Nanobody substitutions at a heme oxygenase surface

This site on the biliverdin-producing heme oxygenase from Pseudomonadota poses a mixed chemical problem. Its helices carry hydrophobic side chains among histidines and charged residues, so a binder has to bury nonpolar surface without leaving polar groups unpartnered. Every structure here is modelled, and every binding outcome is a prediction rather than a measurement.

Target sequence: MDTTTTSTATLSHSQALKAASHGTHERLDQRIMRAEPFAALANYGRFLQVQWRFHHDIAALYARADLALLLPDLAERQRLREIEQDLADLGLALPAPGAQAPALDPEHCPLAEALGWFYVAEGSNLGAALLFKATAALGLDEQRGARHLAGHPDGRLRHWRGFTGMLDAQPLRPAEQELMAGGARAAFTRVHRHVDELLA

Starting nanobody: EVQVVESGGGLVQPGGSLRLSCAASGFPVLYRALLMGWYRQAPGNQHERVAIISLDGETEYPDSVKGRFTISRDNAKNTGYLQMNSLKSEDTAVYYCAADGGIFASLRYWGQGTQVTVSS

The predicted pose of the binder on its target:
């Protein structure tokens, strides 16, 4: 079923975001896998640097009071420290920030736009299940090198559903829904730029 | 191409059972479906989620089916199953399987749907 042609008032916000960002997400996934991020520790190290850049870009979202009201566990969802520990485990320095600032004002952007960026971050936590299994071949685990990919103690599904449940409950007007979709597409595009700069 | 194909629908009497299958194929070797889910739609109604299961085996059910429906998956075959017991007339619907994939869990692939009819 082509979800992009059936976006209607009957789709939940999370389903609509999936449909609206499908192309940008698919291009990013294909680009990442072409770089073979799990073929060697060096490849994975560059992927960690991509992860650090993205989580650094969005770090201020995790301090927003409006998001904290919507997600009581907001601070626990941040993975930036775990990524830094994983880089240190591999003997890698923090990468320089990207050449350009993100097209995101994390402290002040409209809530709907922030939710779009946050959707991409939270989806990567669920998707980490596949990546975590792949790192075992490199000799890595939740205590060394793959900490940020490890599952949440309460379970990856429950954690993801907590986020999408909150998102689906938001009373978003059509203009806000478009801001949110724009935010998600911008987030995927930003990660894609980090991938091109660091994995090339 | 990723494909999702349901099977196992049919006509059954109230109190009966059916087992639906959802075969997902075409994922790259590294990928598995991160989430597999069953949704249903009766005429004139919205889609209702009836079960989801994660790659790690975590499940979630709405109250309307909890205790009667069981979702499971065989990760080696990238196939999900929905065991539906104690079926009621209100379970009559087209049942759709969805498989979510991608590194960011944002790519969803739907099956064509399979009709389940509970009627005496």
């Amino acid at each position: 079923m082509d979800t992009t042609t059936t976006s209607t008032a009957t789709l939940s916000h999370s389903q609509a975001l999936k449909a609206a960002s499908h192309g940008t997400h698919e291009r990013l996934d294909q680009r990442i896998m072409r770089a073979e991020p799990f073929a060697a520790l060096a490849n994975y190290g560059r992927f960690l640097q991509v992860q650090w850049r993205f989580h650094h870009d969005i770090a201020a979202l995790y301090a927003r009071a409006d998001l904290a009201l919507l997600l009581p566990d907001l601070a626990e969802r941040q993975r930036l420290r775990e990524i830094e520990q994983d880089l240190a485990d591999l003997g890698l320095a923090l990468p320089a920030p990207g050449a350009q600032a993100p097209a995101l004002d994390p402290e002040h952007c409209p809530l709907a736009e922030a939710l779009g960026w946050f959707y991409v971050a939270e989806g990567s936590n669920l998707g980490a299940a596949l990546l975590f299994k792949a790192t075992a071949a490199l000799g890595l685990d939740e205590q060394r090198g793959a900490r940020h990919l490890a599952g949440h103690p309460d379970g990856r599904l429950r954690h993801w559903r907590g986020f999408t449940g909150m998102l689906d409950a938001q009373p978003l007007r059509p203009a806000e829904q478009e801001l949110m979709a724009g935010g998600a597409r911008a987030a995927f595009t930003r990660v894609h730029r980090h991938v091109d700069e660091l994995l090339a | 191409e990723v494909q999702v194909v349901e099977s196992g629908g049919g006509l059954v009497q109230p109190g009966g059972s059916l087992r639906l299958s959802c075969a997902a194929s075409g994922f790259p070797v590294l990928y598995r479906a991160l989430l597999m889910g069953w949704y249903r739609q009766a005429p004139g109604n919205q889609h209702e989620r009836v079960a989801i299961i994660s790659l790690d085996g975590e499940t979630e059910y709405p109250d309307s089916v909890k205790g009667r429906f069981t979702i499971s998956r065989d990760n080696a075959k990238n196939t999900g199953y929905l065991q539906m017991n104690s079926l009621k007339s209100e379970d009559t619907a087209v049942y759709y399987c969805a498989a979510d994939g991608g590194i960011f869990a944002s790519l969803r692939y739907w099956g064509q749907g399979t009709q389940v009819t509970v009627s005496s």

Numbering runs sequentially along each chain, not by an antibody scheme. All substitutions are in the binder, and each candidate is compared with the reference, the best design so far.

1. In CDR1, Arg32 only grazes target Leu130. What is the predicted binding consequence of R32F? Result: Improvement. Phe32 rests against target Lys133, and a neutral ring probably suits this leucine and lysine neighbourhood better than another positive charge. R32F is carried forward.

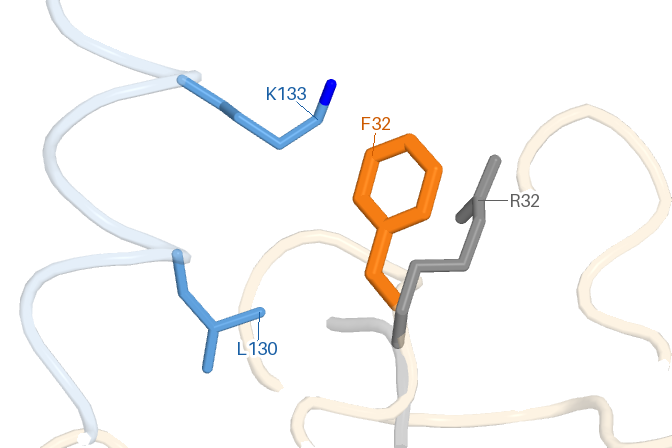
R32F beside Leu130 and Lys133, with the old side chain gray, the new one orange and target residues blue. Only one of the repeated predictions is pictured each time, with dashes for its possible hydrogen bonds; the text follows the consensus of the predictions, so the two can differ.

2. Phe32 leans on target Lys133, while Ser106 in CDR3 touches target His25 and hydrogen-bonds to Tyr119. If the reference acquires F32N and S106R, which way is binding expected to move? Result: Downward, most likely. Asn32 makes little contact, and Arg106 reaches target Leu126 and Trp160 but lies near the like-charged Lys18. Either substitution could be responsible.

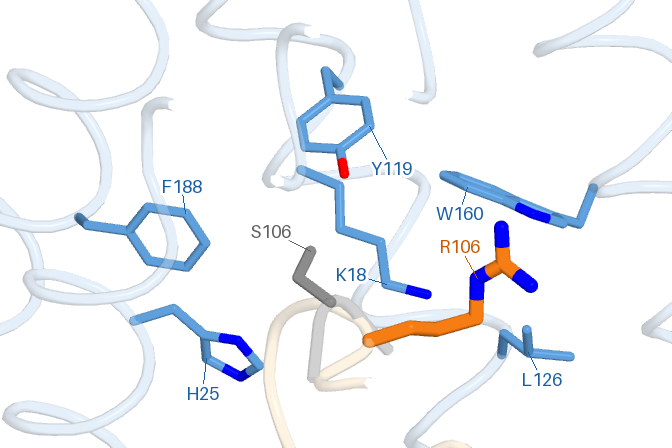
S106R among target Lys18, His25, Tyr119, Leu126 and Trp160.

3. Glu58 in CDR2 lies against target Gly155 and Leu157 and hydrogen-bonds to the backbone of Arg156, Leu157 and Arg158. Is E58L predicted to improve, impair or maintain binding? Result: It likely impairs binding, and severely. Leu58 scarcely reaches this segment. The carboxylate seems to cap the start of a target helix, which a hydrocarbon cannot do.

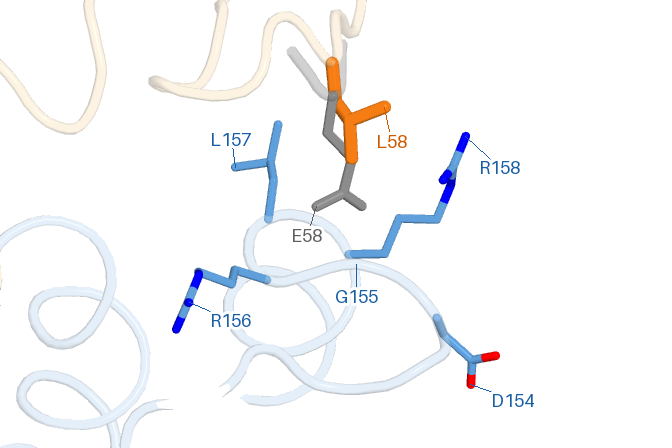
E58L beside the target segment from Asp154 to Arg158.

4. In CDR1, Pro28 has no lasting target contact, and Val29 touches target Asp29 and Met33. Do P28T and V29F make this a weaker binder? Result: Yes, weaker in the prediction. Thr28 stays out of contact, Phe29 keeps only target Met33, and binder Leu30 loses that methionine. The ring may disturb local packing, though removing proline could also loosen the loop.

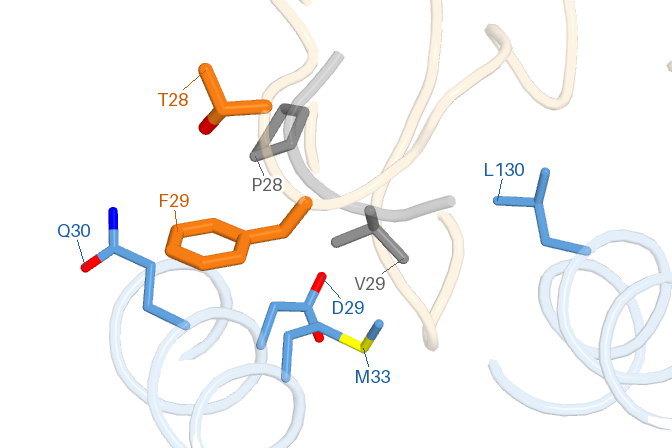
P28T and V29F, with target Asp29, Gln30, Met33 and Leu130.

5. In CDR3, Gly101 brushes target His25, and Ala105 sits against target Gly123 and Leu126. Could you tell me whether G101A with A105D improves affinity? Result: No, predicted affinity drops. Ala101 finds no steady partner, while Asp105 hydrogen-bonds to target Tyr119 but leaves Leu126. Burying a charge may cost more than the bond repays, although the two substitutions are not separated.

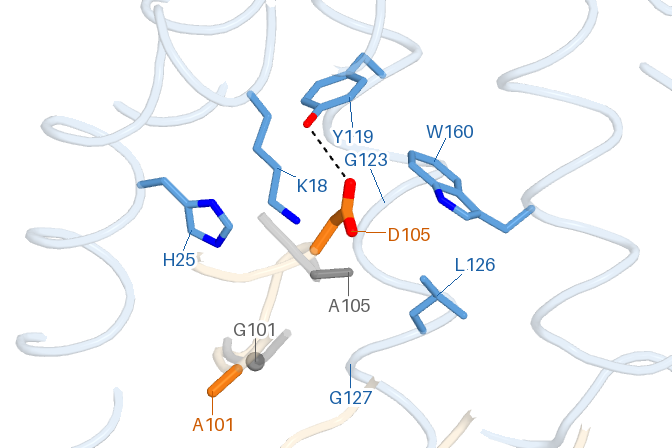
G101A and A105D, with target His25, Tyr119, Gly123 and Leu126.

6. Also in CDR3, Gly102 lightly contacts target His25, Asp29, Gly127 and Leu130, and Tyr109 skims target Glu26. Do G102R and Y109R weaken or strengthen the grip? Result: They greatly weaken the modelled grip. Neither arginine engages firmly. Binder Asp100 loses its salt bridge to target Lys18, and binder Ile103 its backbone hydrogen bond to target Asp29, suggesting a displaced loop.

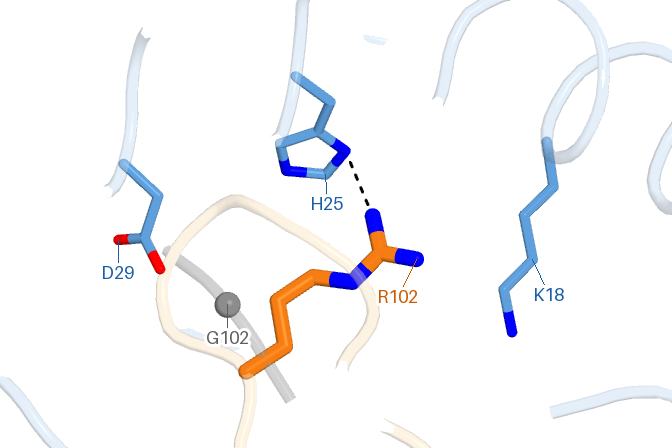
G102R with target Lys18, His25 and Asp29.

7. Ala105 sets its methyl group against target Gly123 and Leu126. What word describes the computed effect of A105L on binding? Result: Decline, and a large one. Leu105 instead meets target His25, Tyr119 and Phe188, while binder Phe104 loses target Val120. The added bulk probably forces CDR3 to sit differently.

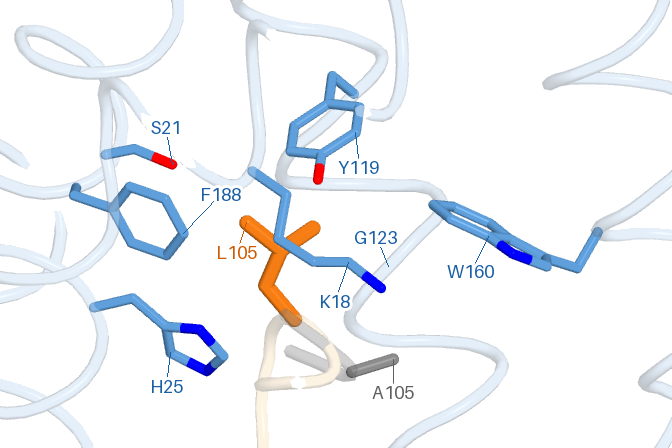
A105L among target His25, Tyr119, Gly123 and Phe188.

8. Leu107 in CDR3 covers target His22, His25 and Glu26. Were the reference to acquire L107K, where would predicted binding go? Result: Most likely down. Lys107 forms a salt bridge with target Glu26, but the leucine's packing disappears, as does the bridge from binder Asp100 to target Lys18. The new ion pair apparently cannot repay those losses.

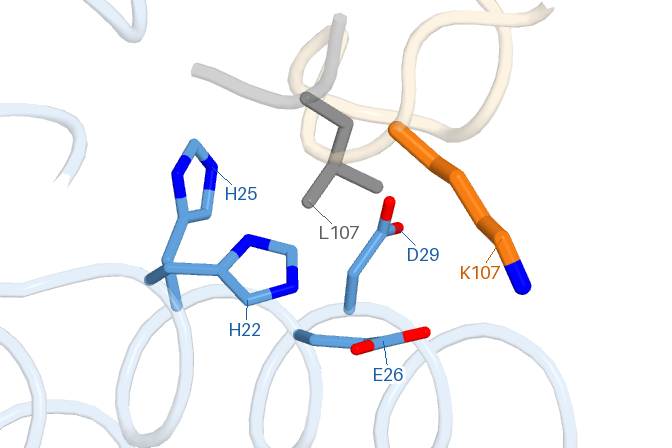
L107K beside target His22, His25, Glu26 and Asp29.

9. Leu34 in CDR1 nestles against target Leu126, Gly127 and Leu130. Should we expect L34K to improve, impair or maintain binding? Result: It is expected to impair it. Lys34 hydrogen-bonds to the backbone of target Gly123 but gives up Leu130. A charged group is probably a poor match for this nonpolar helix face.

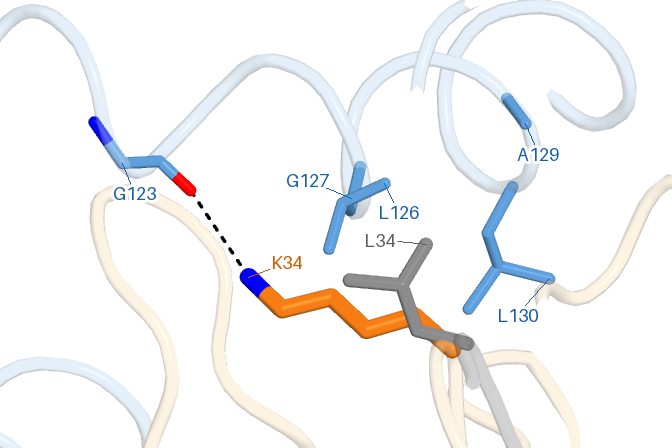
L34K with target Gly123, Leu126, Gly127 and Leu130.

10. Leu30 in CDR1 fits among target Met33, Phe38, Leu130, Leu131 and Ala134, while Leu107 lies over target His22, His25 and Glu26. Do L30Y and L107K make the binder weaker? Result: Yes, it is predicted to be weaker. Tyr30 retains only target Met33, and Lys107 again pairs with target Glu26. Tyrosine may fit poorly, but L107K is unfavourable alone, so the share due to L30Y is unclear.

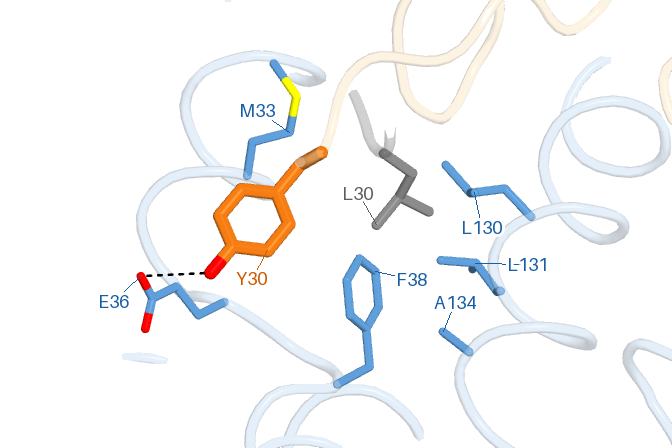
L30Y with target Met33, Phe38, Leu130, Leu131 and Ala134.

11. Gly102 makes only glancing contact with target His25, Asp29, Gly127 and Leu130. Can you say whether G102N raises affinity? Result: No, computed affinity falls steeply. Asn102 presses against target Asp29, while binder Ala105 loses target Leu126 and binder Leu107 loses target His25. As candidate 6 also suggests, the loop may need glycine's small size or backbone freedom here.

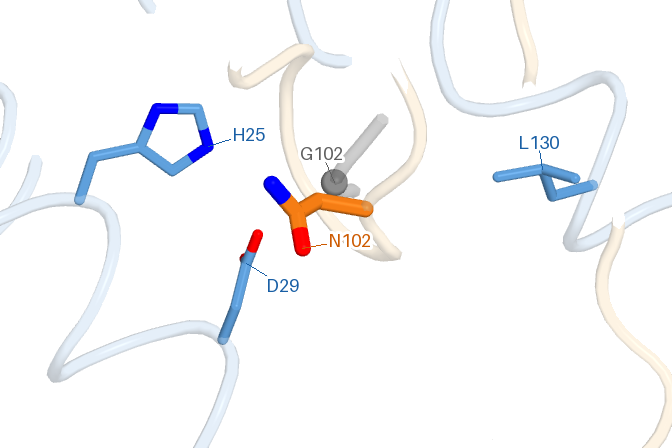
G102N beside target His25, Asp29 and Leu130.

12. Ser106 contacts target His25 and hydrogen-bonds to Tyr119. Does S106R alone weaken or strengthen the grip? Result: It weakens the predicted grip. Arg106 trades those contacts for target Trp160 and Lys18. Repulsion from the lysine and the missing hydrogen bond are plausible causes.

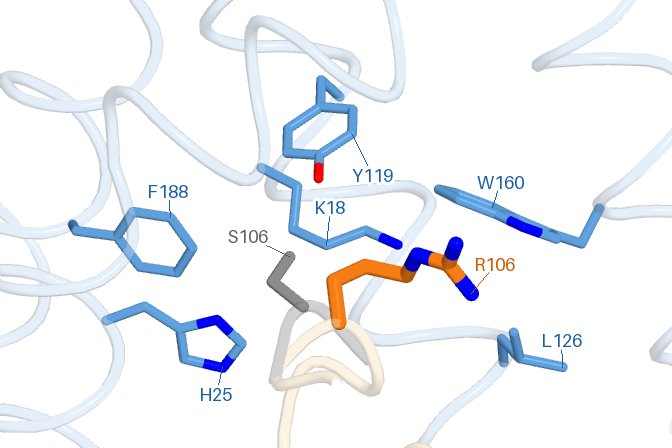
S106R with target Lys18, His25, Tyr119 and Trp160.

13. Leu34 rests on target Leu126, Gly127 and Leu130. What does L34V do to modelled binding? Result: Improvement. Val34 touches the same residues, so the contacts do not explain the gain. A shorter nonpolar side chain may simply fit with less strain. L34V joins R32F in the reference.

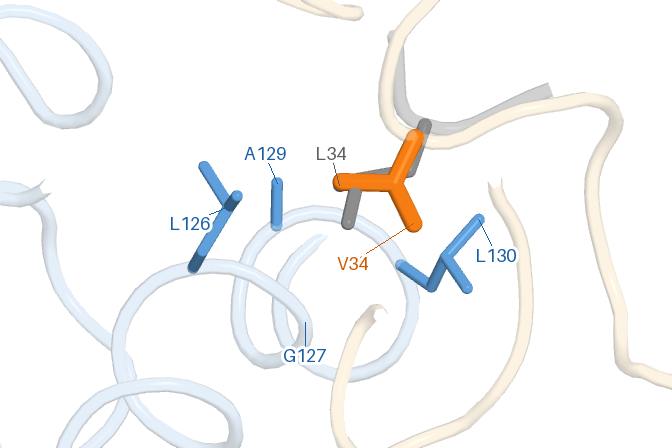
L34V with target Leu126, Gly127, Ala129 and Leu130.

14. Tyr31 in CDR1 just reaches target Leu130, and framework Glu60 lies along target Arg161, forming a salt bridge. If the reference takes on Y31G and E60D, which way does predicted binding move? Result: Upward, most likely. Gly31 has no stable contact, Asp60 keeps the bridge, and binder Arg49 now touches target Arg161 despite their like charges. A more adaptable CDR1 or a better placed acid could be responsible. Both substitutions are carried forward.

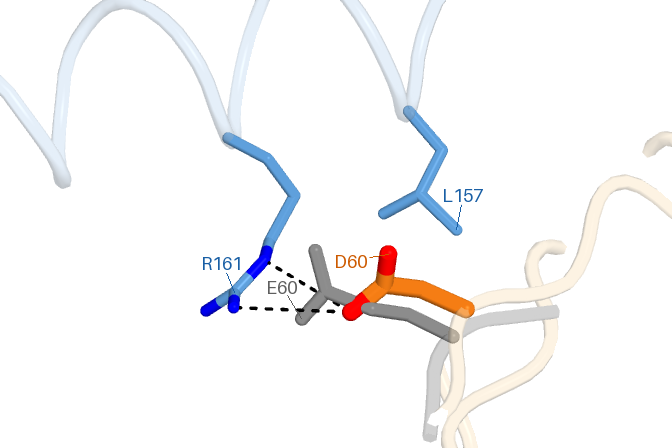
E60D beside target Leu157 and Arg161.

15. Phe104 in CDR3 sits among target His25, Leu28, Val120, Ser124 and Phe188, its backbone hydrogen-bonded to the histidine. Is F104I likely to improve, impair or maintain binding? Result: It is predicted to impair binding sharply. Ile104 shifts toward target Ile32 and Val191 and bonds to the Ser124 backbone, leaving His25 and Val120. CDR1 loses contacts too. The flat ring probably seats the binder in a way that a branched chain cannot.

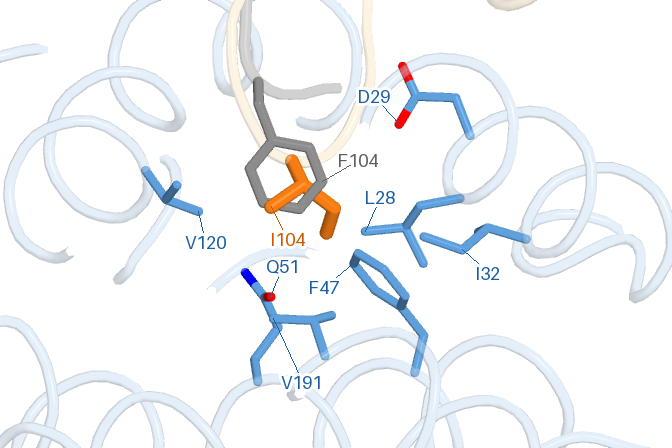
F104I among target Leu28, Ile32, Val120 and Val191.

16. In CDR2, Leu55 meets target Ala129, Leu130 and Lys133, and Glu58 holds the target backbone from Arg156 to Arg158. Do L55K and E58L yield a weaker binder? Result: Yes, far weaker by prediction. The modelled placement is too uncertain for new contacts to be read. E58L alone is very costly in candidate 3, so the effect of L55K remains unknown.

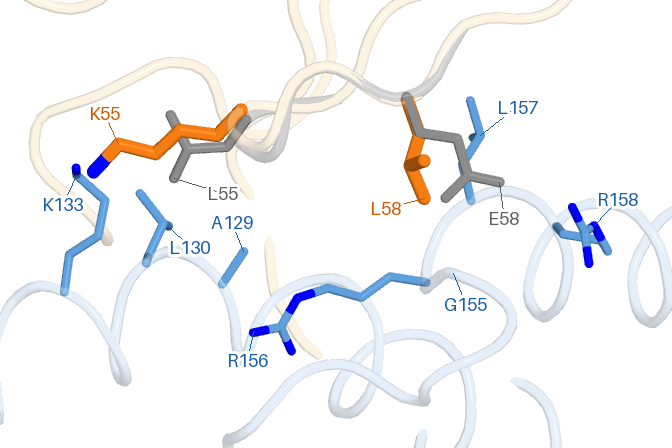
L55K and E58L laid onto the reference's pose, with target Leu130, Lys133 and Gly155 to Arg158.

17. Glu58 touches target Gly155 and Leu157 alongside its hydrogen bonds to the target backbone. Would you tell me whether E58W improves affinity? Result: No, predicted affinity drops. Trp58 spreads over target Asp154, Gly155 and Leu157 without those bonds, and binder Ser106 loses its bond to target Tyr119. The ring's packing may explain why the decline is milder than with leucine, though the references differ.

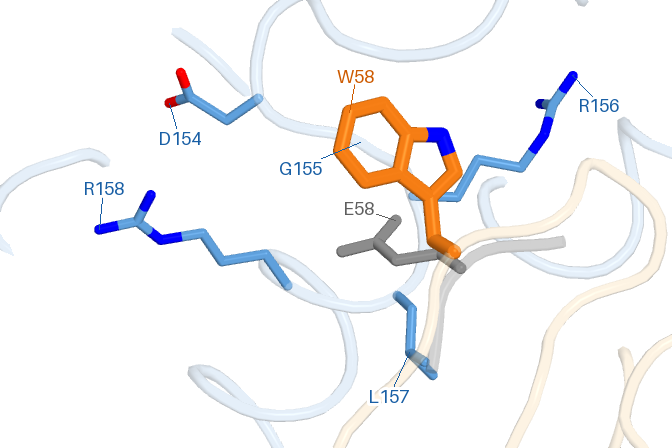
E58W beside target Asp154 through Arg158.

The best design overall is candidate 14, which carries Y31G, R32F, L34V and E60D and is predicted to bind far better than the starting nanobody.

Final sequence: EVQVVESGGGLVQPGGSLRLSCAASGFPVLGFAVLMGWYRQAPGNQHERVAIISLDGETDYPDSVKGRFTISRDNAKNTGYLQMNSLKSEDTAVYYCAADGGIFASLRYWGQGTQVTVSS

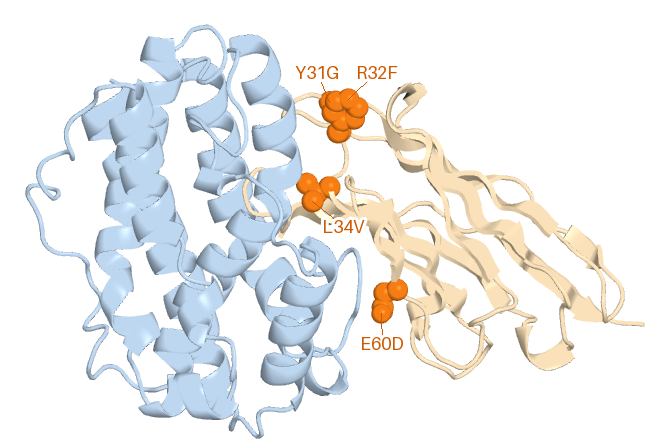
The whole final complex, with the target pale blue, the binder pale orange and the side chains that differ from the start as orange spheres.

What does this target want from a binder? The predictions favour a closely fitted CDR3, with glycine at 102, an aromatic ring at 104, small residues at 105 and 106, and leucine at 107. In the final model, binder Ile103 adds contact with target Asp29, Ile32 and Leu131. In CDR1 they favour nonpolar side chains facing target Met33 and the helix from Leu126 to Ala134, supplied by binder Val29, Leu30, Phe32 and a compact Val34. The tyrosine at binder position 31 appears dispensable.

Around this core, the favoured design uses acids. Binder Glu58, which hydrogen-bonds to the target backbone, has the clearest support, while binder Asp56, Asp60 and Asp100 pair with target Arg156, Arg161 and Lys18, respectively. The predictions argue against added bulk at binder positions 102 and 105, positive charge at 34, 106 and 107, and hydrophobic replacements at 58. They also warn against trading established packing for a new hydrogen bond or salt bridge.